# A nanobody against proteasome assembly chaperone 4

## The starting design

We start with a 123-residue nanobody, sitting against the strands and adjoining loops of proteasome assembly chaperone 4 from Polyneoptera.

Target sequence: MDISATPCKGPNSGMEQFSSLSLSDGPASIEYTQPSIKIHSFSTEVGETRVQFQVLKMNNSIFLWIGSRTEPTFDDLSVAVNSKYDNLPVSSRLFGNTSDLTSSNLSMRLVKRLGKPVYVSLNVPADRLFLNAIELRLQQETKAHPEKFGC

Starting nanobody: QVQLQESGGGLVQAGGSLRVSCAASGRTSSRWVMAWFRQAPGKEREFLAAMFPGGITDYGDSVRGRFTISRDYAKNSVDLQLDGLRPEDTAVYYCAALDLSIPYPSGEERFYWGQGTQVTVSS

This is the structural model for those sequences.
């Protein structure tokens, strides 16, 4: 499964779907319409393991954390951006095991799909079964909810 | 447990500059997103800038290179340099922080917010 093969750029925005409700009698601290740092969460099962995804969307970047819900760790982080010269992704390891390029590779594939900088933190086993399931689930979610990824 | 306190707001003439600072008490780390927002009277809270892990920054469209976010590790603070100020920049400026090492269900992210600092730009 190659998530990078299908860029998510579309011709329309769903701006009318974000219309806010008029404020009710509730307190002003309710932030249901405010622009903020918002997390989109979803999961998939790999064998008996439930793998959780967290996506943060900002104006010009996406942060993706992938890990276990019950024993979360944050021991790996890579980032990728498009190169200005040839519009091909380049990546950098920010921290984690320098001999493990899995999150770097995933971030580059996501940059090709999303067209903006992508951080990836991968905190589950990086074997073929997990990676296939992860890429499939990301492909499904980016197609179903492109707005959550800045598309 | 983290508490955020903004400072550096005040009155400034149009075209001027201010630097607002967000001091954190408690433990934040390079694994947190630190961000600045503002809210003008009668308007919704607006995203201005964020610093992601690794020092990568993101900016809201309205600031278009006029504002610069930076981190002072010695003071454990995140600052926003406000240049080229205009009367429409008048607002309460808020600092926010989010711990990215905690998995949240959608819509249940828990931000730490400061109390805000007033910036007033006179013409």
């Amino acid at each position: 499964m190659d998530i990078s093969a299908t860029p998510c750029k579309g011709p329309n925005s769903g701006m009318e779907q974000f219309s806010s409700l008029s404020l009710s009698d509730g307190p002003a601290s309710i932030e249901y319409t405010q622009p903020s740092i918002k997390i989109h969460s979803f999961s998939t099962e790999v064998g008996e393991t439930r793998v959780q995804f967290q996506v943060l969307k900002m104006n010009n970047s996406i942060f993706l954390w992938i890990g276990s819900r019950t024993e979360p760790t944050f021991d790996d982080l890579s980032v990728a951006v498009n190169s200005k010269y040839d519009n091909l992704p380049v990546s950098s390891r920010l921290f984690g095991n320098t001999s493990d390029l899995t999150s770097s590779n995933l971030s580059m594939r996501l940059v090709k799909r999303l067209g903006k900088p992508v951080y990836v933190s991968l905190n589950v086993p990086a074997d073929r079964l997990f990676l296939n399931a992860i890429e499939l689930r990301l492909q499904q979610e980016t197609k179903a909810h492109p707005e959550k990824f800045g598309c | 447990q983290v508490q955020l306190q903004e400072s550096g707001g005040g009155l400034v003439q149009a075209g001027g500059s201010l630097r607002v600072s967000c001091a954190a008490s408690g433990r934040t780390s390079s694994r947190w997103v630190m961000a600045w927002f503002r809210q003008a009277p009668g308007k919704e809270r607006e995203f201005l800038a964020a610093m992601f892990p690794g020092g990568i920054t993101d900016y809201g469209d309205s600031v278009r290179g006029r504002f610069t976010i930076s981190r002072d590790y010695a003071k454990n603070s995140v600052d926003l340099q406000l240049d080229g100020l205009r009367p429409e920049d008048t607002a309460v400026y808020y600092c926010a922080a989010l711990d990215l090492s905690i998995p949240y269900p959608s819509g249940e992210e828990r931000f730490y917010w400061g109390q805000g600092t007033q910036v007033t730009v006179s013409s």

Residues are numbered sequentially along each chain, not by an antibody scheme. Every structure and binding effect here is a model prediction, and experiments might show something different.

The binder's CDR3 makes most of the contacts, reaching the target's I37 to S41, Q52, Q54, L56, F63, P72 and F74. CDR2 lies against the target's M58, N59, F63 and Y119, while R31 in CDR1 rests on F74 and F95. Each step swaps binder residues in the best design so far, which we call the incumbent.

## D58Y

We begin in CDR2, where D58 lies against the target's M58 and N59 and hydrogen-bonds to the N59 backbone. Versus the incumbent, D58Y is predicted to bind far worse. The variant finds no reliable placement, so we have no new contacts to read. Perhaps the ring is too bulky, or the carboxylate is missed. We keep aspartate.

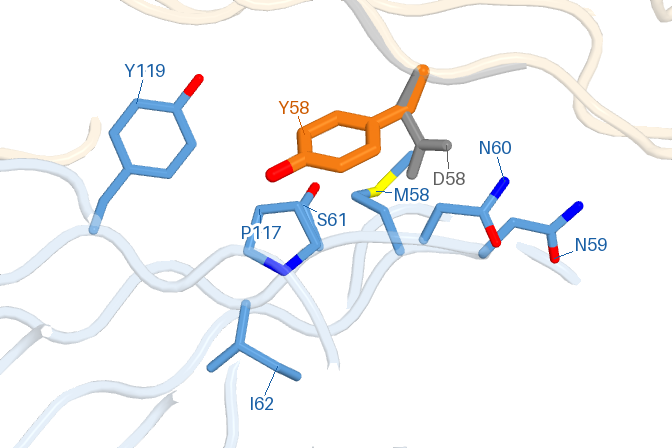
D58Y, laid onto the earlier pose near target M58, N59 and Y119, with the old side chain gray, the new one orange and target residues blue. In every panel, a dashed line is a polar contact in that particular model; the discussion ignores those that don't recur across predictions.

## L100F

In CDR3, L100 touches the target's L56, F63 and F74. Where L100F is made, predicted affinity is roughly preserved. The ring keeps L56 and F63, leaves F74 and reaches I39, Q54 and W65, while its backbone bonds to Q54. But the pose shifts, and binder F52, S101 and P103 lose contacts, so gains and losses may cancel. The incumbent stays.

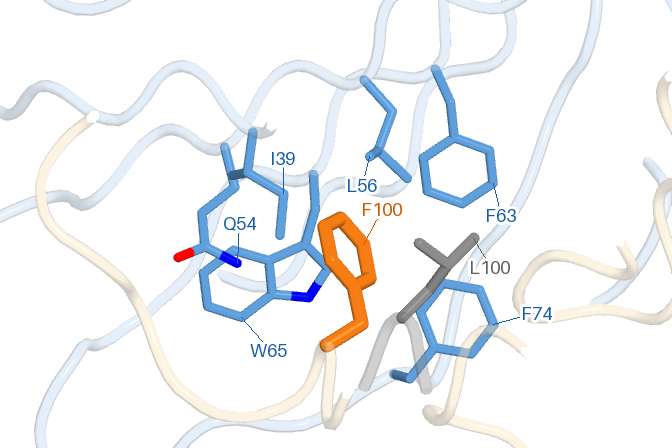
L100F among target I39, Q54, L56, F63, W65 and F74.

## L100F/S106D

Now we pair that swap with one at S106, which hydrogen-bonds to the backbone of target S41. Variant L100F/S106D behaves in the model as an improved binder. F100 makes the same contacts as in the last step. D106 retains the S41 bond, nestles against H40 and S41, and hydrogen-bonds to H40.

Since L100F alone was neutral, aspartate appears to supply the gain, at least alongside F100. A carboxylate is a plausible partner for a histidine that can donate a hydrogen bond. We carry both swaps forward.

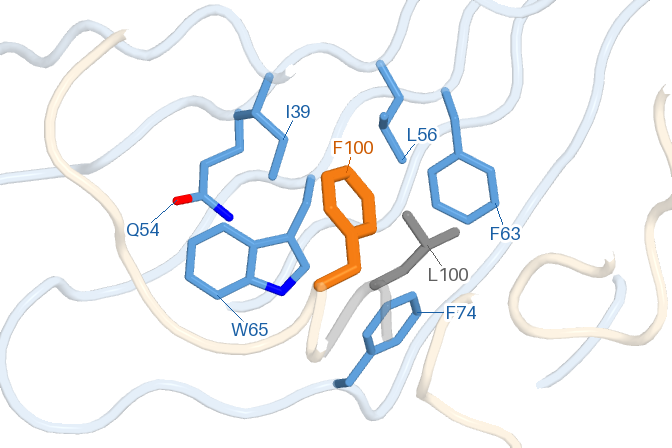
L100F in the double variant, with target I39, Q54, L56, F63, W65 and F74.

## D106N

Next, the aspartate that engages target H40 and S41 becomes an amide of similar size. D106N is expected to bind worse than the incumbent. Asparagine holds no lasting contact with the target, and the pose moves. With serine and asparagine both behind aspartate, the negative charge probably matters. D106 remains.

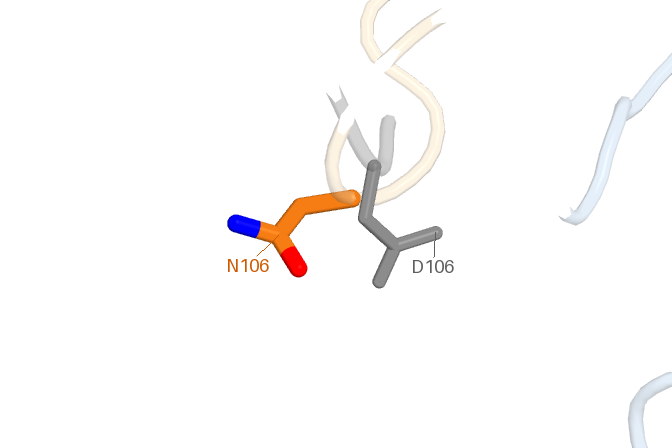
D106N, with the old binder laid onto the new pose and no target residue near enough to draw.

## P103I

The incumbent's P103 rests on the target's Q52, R69 and P72. With P103I, computed affinity falls steeply. Isoleucine touches Q52, Q54 and W65, but binder S101 leaves F74, and binder Y104 and E109 lose hydrogen bonds to target Q52 and I39. Proline restricts the backbone, so it may be holding CDR3 in shape. We keep it.

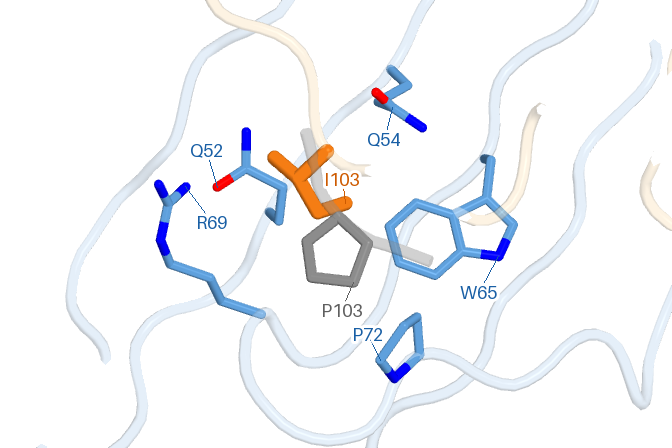
P103I beside target Q52, Q54, W65, R69 and P72.

## P103V

Here a smaller branched residue takes proline's place against target Q52, R69 and P72. P103V comes out as a badly compromised binder in the prediction. Valine keeps Q52 and P72 and adds W65, yet the same Y104 and E109 bonds disappear. That shared loss suggests loop geometry matters more than side-chain size. Proline stays.

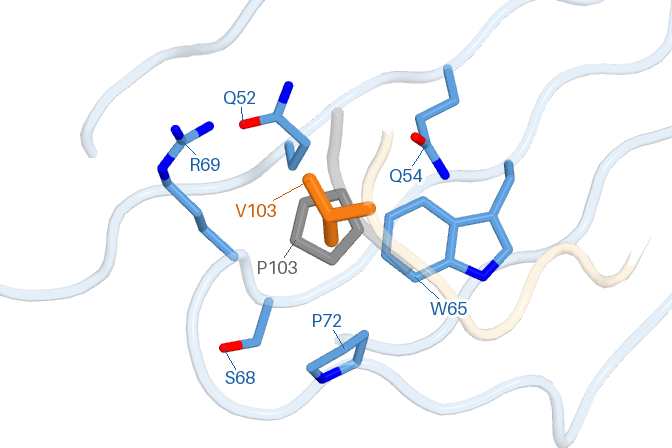
P103V beside target Q52, Q54, W65, R69 and P72.

## S101K

Binder S101 sits against the target's F74. Compared with the incumbent, S101K is predicted to bind worse. Lysine only grazes Q54, the pose shifts, and binder R31, F37 and F52 lose contacts. A long, charged side chain probably has little to gain in this aromatic neighborhood. We leave the swap behind.

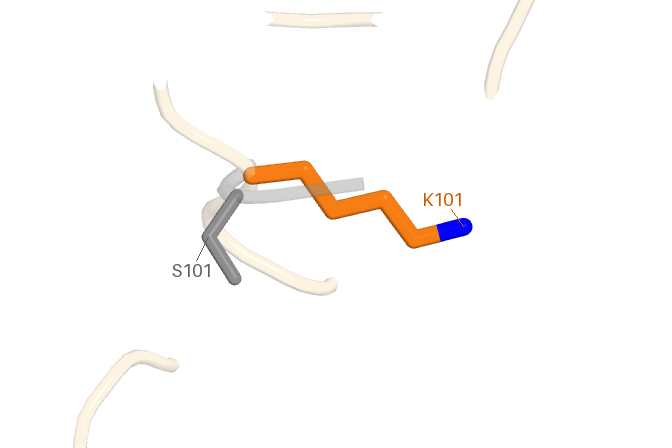
S101K, with the old binder laid onto the new pose and no target residue within drawing range.

## S101L

The same serine beside target F74 now becomes leucine. Where S101L is made, modelled affinity climbs. Leucine settles on the target's W65, and binder D106 gains a salt bridge with K148 on a target helix, although some contacts around CDR2 go. Covering tryptophan with a nonpolar side chain likely offers something serine and lysine cannot. This is our new incumbent.

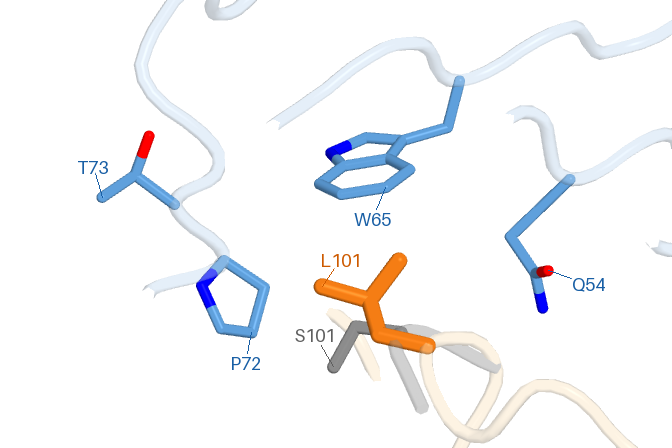
S101L, with the old binder laid onto the new pose, near target Q54, W65, P72 and T73.

## Y59N

In the incumbent, CDR2's Y59 only brushes the target's N59. Variant Y59N behaves computationally as a binder about equal to the incumbent. The new asparagine is just as peripheral, though binder D58 regains target M58. The side chain at this position seems to contribute little, and we stay with tyrosine.

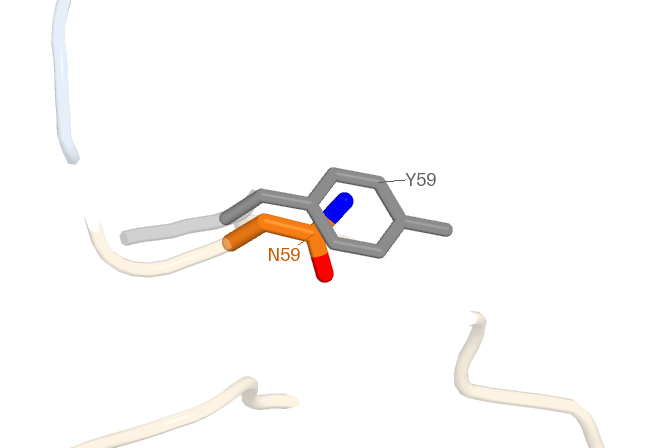
Y59N, with no target residue close enough to be drawn.

## Y104T

Back in CDR3, Y104 leans on the target's I39. Versus the incumbent, Y104T binds worse in the model. Threonine makes a backbone hydrogen bond to S41 but gives up I39, and binder E109 loses its contact with K38. The small side chain probably cannot replace the ring's nonpolar cover. Y104 is retained.

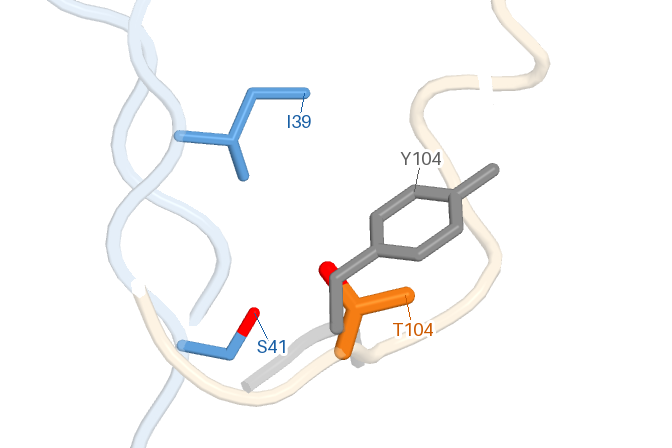
Y104T next to target I39 and S41.

## F111R

Binder F111 lies on I37, in a target loop. With F111R, predicted affinity slips. Arginine touches S36 and hydrogen-bonds to the I37 backbone, while the pose changes and binder P53 loses F63. A polar bond seems a poor trade for hydrophobic contact with isoleucine, so we keep phenylalanine.

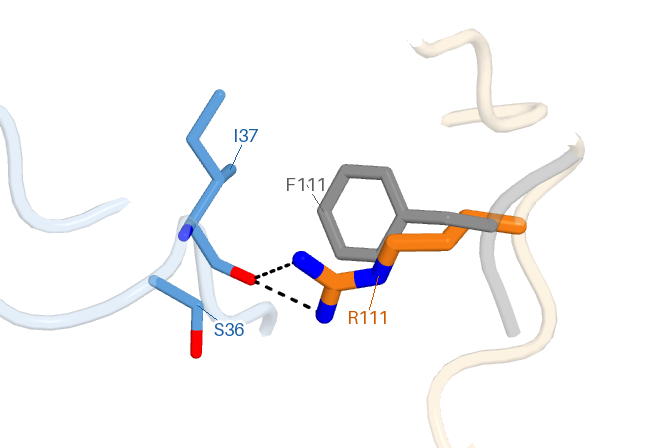
F111R, with the old binder laid onto the new pose, beside target S36 and I37.

## D58E

We return to D58, which now touches target N59 and bonds to its backbone. D58E emerges from the calculation as an improved binder. Glutamate keeps those contacts and also reaches M58, while binder E109 picks up packing with I39. An extra methylene may position the acid better without tyrosine's bulk. The M58 contact may not be the whole explanation, since Y59N also restored it, with no gain. E58 joins the incumbent.

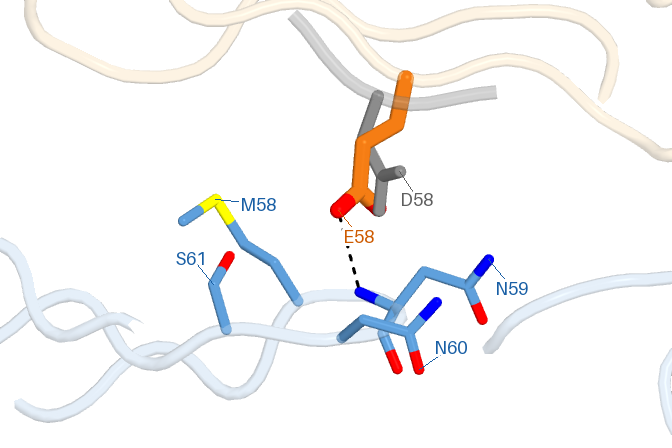
D58E alongside target M58, N59, N60 and S61.

## R31F/L101A

This step changes both R31, which rests on target F74, and L101, which rests on W65. Against the incumbent, R31F/L101A is expected to bind worse. F31 spreads over W65, P72 and F74, whereas A101 scarcely reaches Q54. Losing leucine's packing would fit what we saw earlier, but we cannot separate the two swaps. Neither is kept.

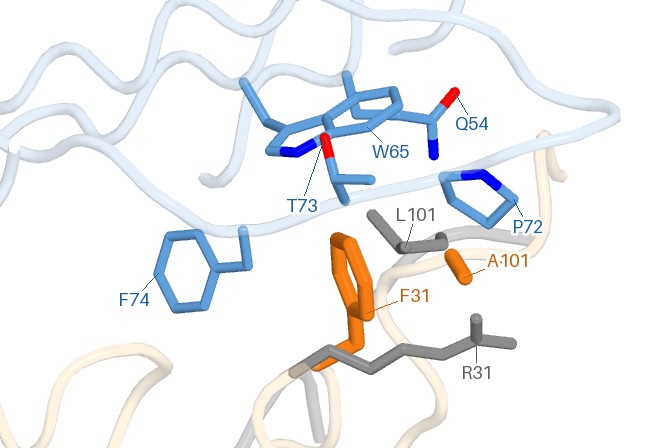
R31F/L101A, with the old binder laid onto the new pose, near target Q54, W65, P72, T73 and F74.

## E109F

Binder E109 lies along target K38 and I39 and hydrogen-bonds to the I39 backbone. Where E109F is made, computed affinity drops. The ring retains only packing with I39, and the pose shifts. Binder I102 loses its bond to Q54, Y104 leaves I39, and D106 loses its salt bridge. Glutamate probably helps anchor the loop, so it stays.

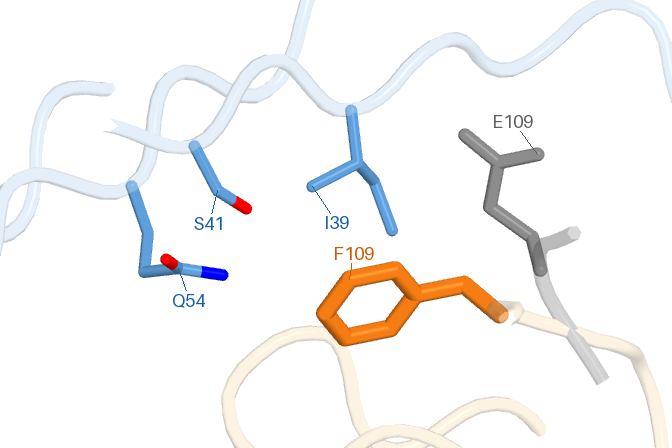
E109F, with the old binder laid onto the new pose, near target I39, S41 and Q54.

## F52L

In CDR2, F52 covers the target's I37, L56 and M58. Variant F52L is predicted to be roughly equivalent to the incumbent. Leucine holds L56 and M58, and as the pose adjusts, binder F37 picks up target I37. A smaller hydrophobic residue appears sufficient, but with no clear gain we keep F52.

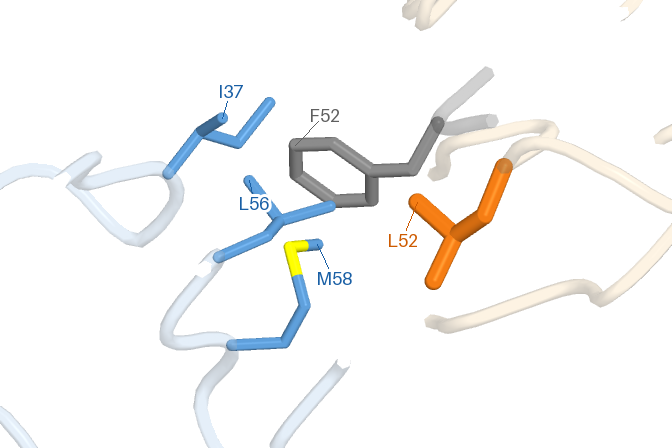
F52L against target I37, L56 and M58.

## The final design

The best design carries D58E/L100F/S101L/S106D. It is predicted to bind far better than the start, with a confidently modelled interface.

Final nanobody: QVQLQESGGGLVQAGGSLRVSCAASGRTSSRWVMAWFRQAPGKEREFLAAMFPGGITEYGDSVRGRFTISRDYAKNSVDLQLDGLRPEDTAVYYCAALDFLIPYPDGEERFYWGQGTQVTVSS

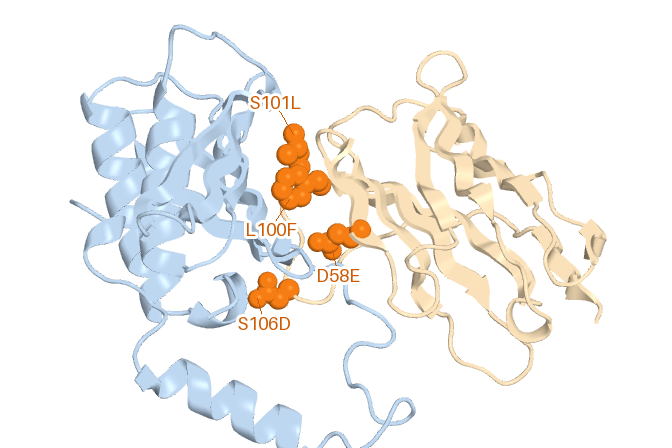
The whole final complex, with the target pale blue, the binder pale orange and side chains that differ from the start as orange spheres.

## What this target wants

The predictions favor nonpolar cover over the target's I37, I39, L56, M58, F63 and W65. On the binder, that means leucine at 101, aromatic rings at 104 and 111, and a hydrophobic residue at 52. Position 100 is central, though phenylalanine and leucine fare alike when compared directly.

Around that patch, they favor acids: E58 at the backbone of target N59, D106 by H40 and K148, and E109 along K38 and I39. They also favor proline at 103, probably to hold CDR3 in shape, while binder position 59 looks tolerant.

The swaps they most strongly disfavor are tyrosine at 58 and isoleucine or valine at 103. They also argue against removing the acid at 106 or 109, shrinking 104 to threonine, and placing a positive charge at 101 or 111.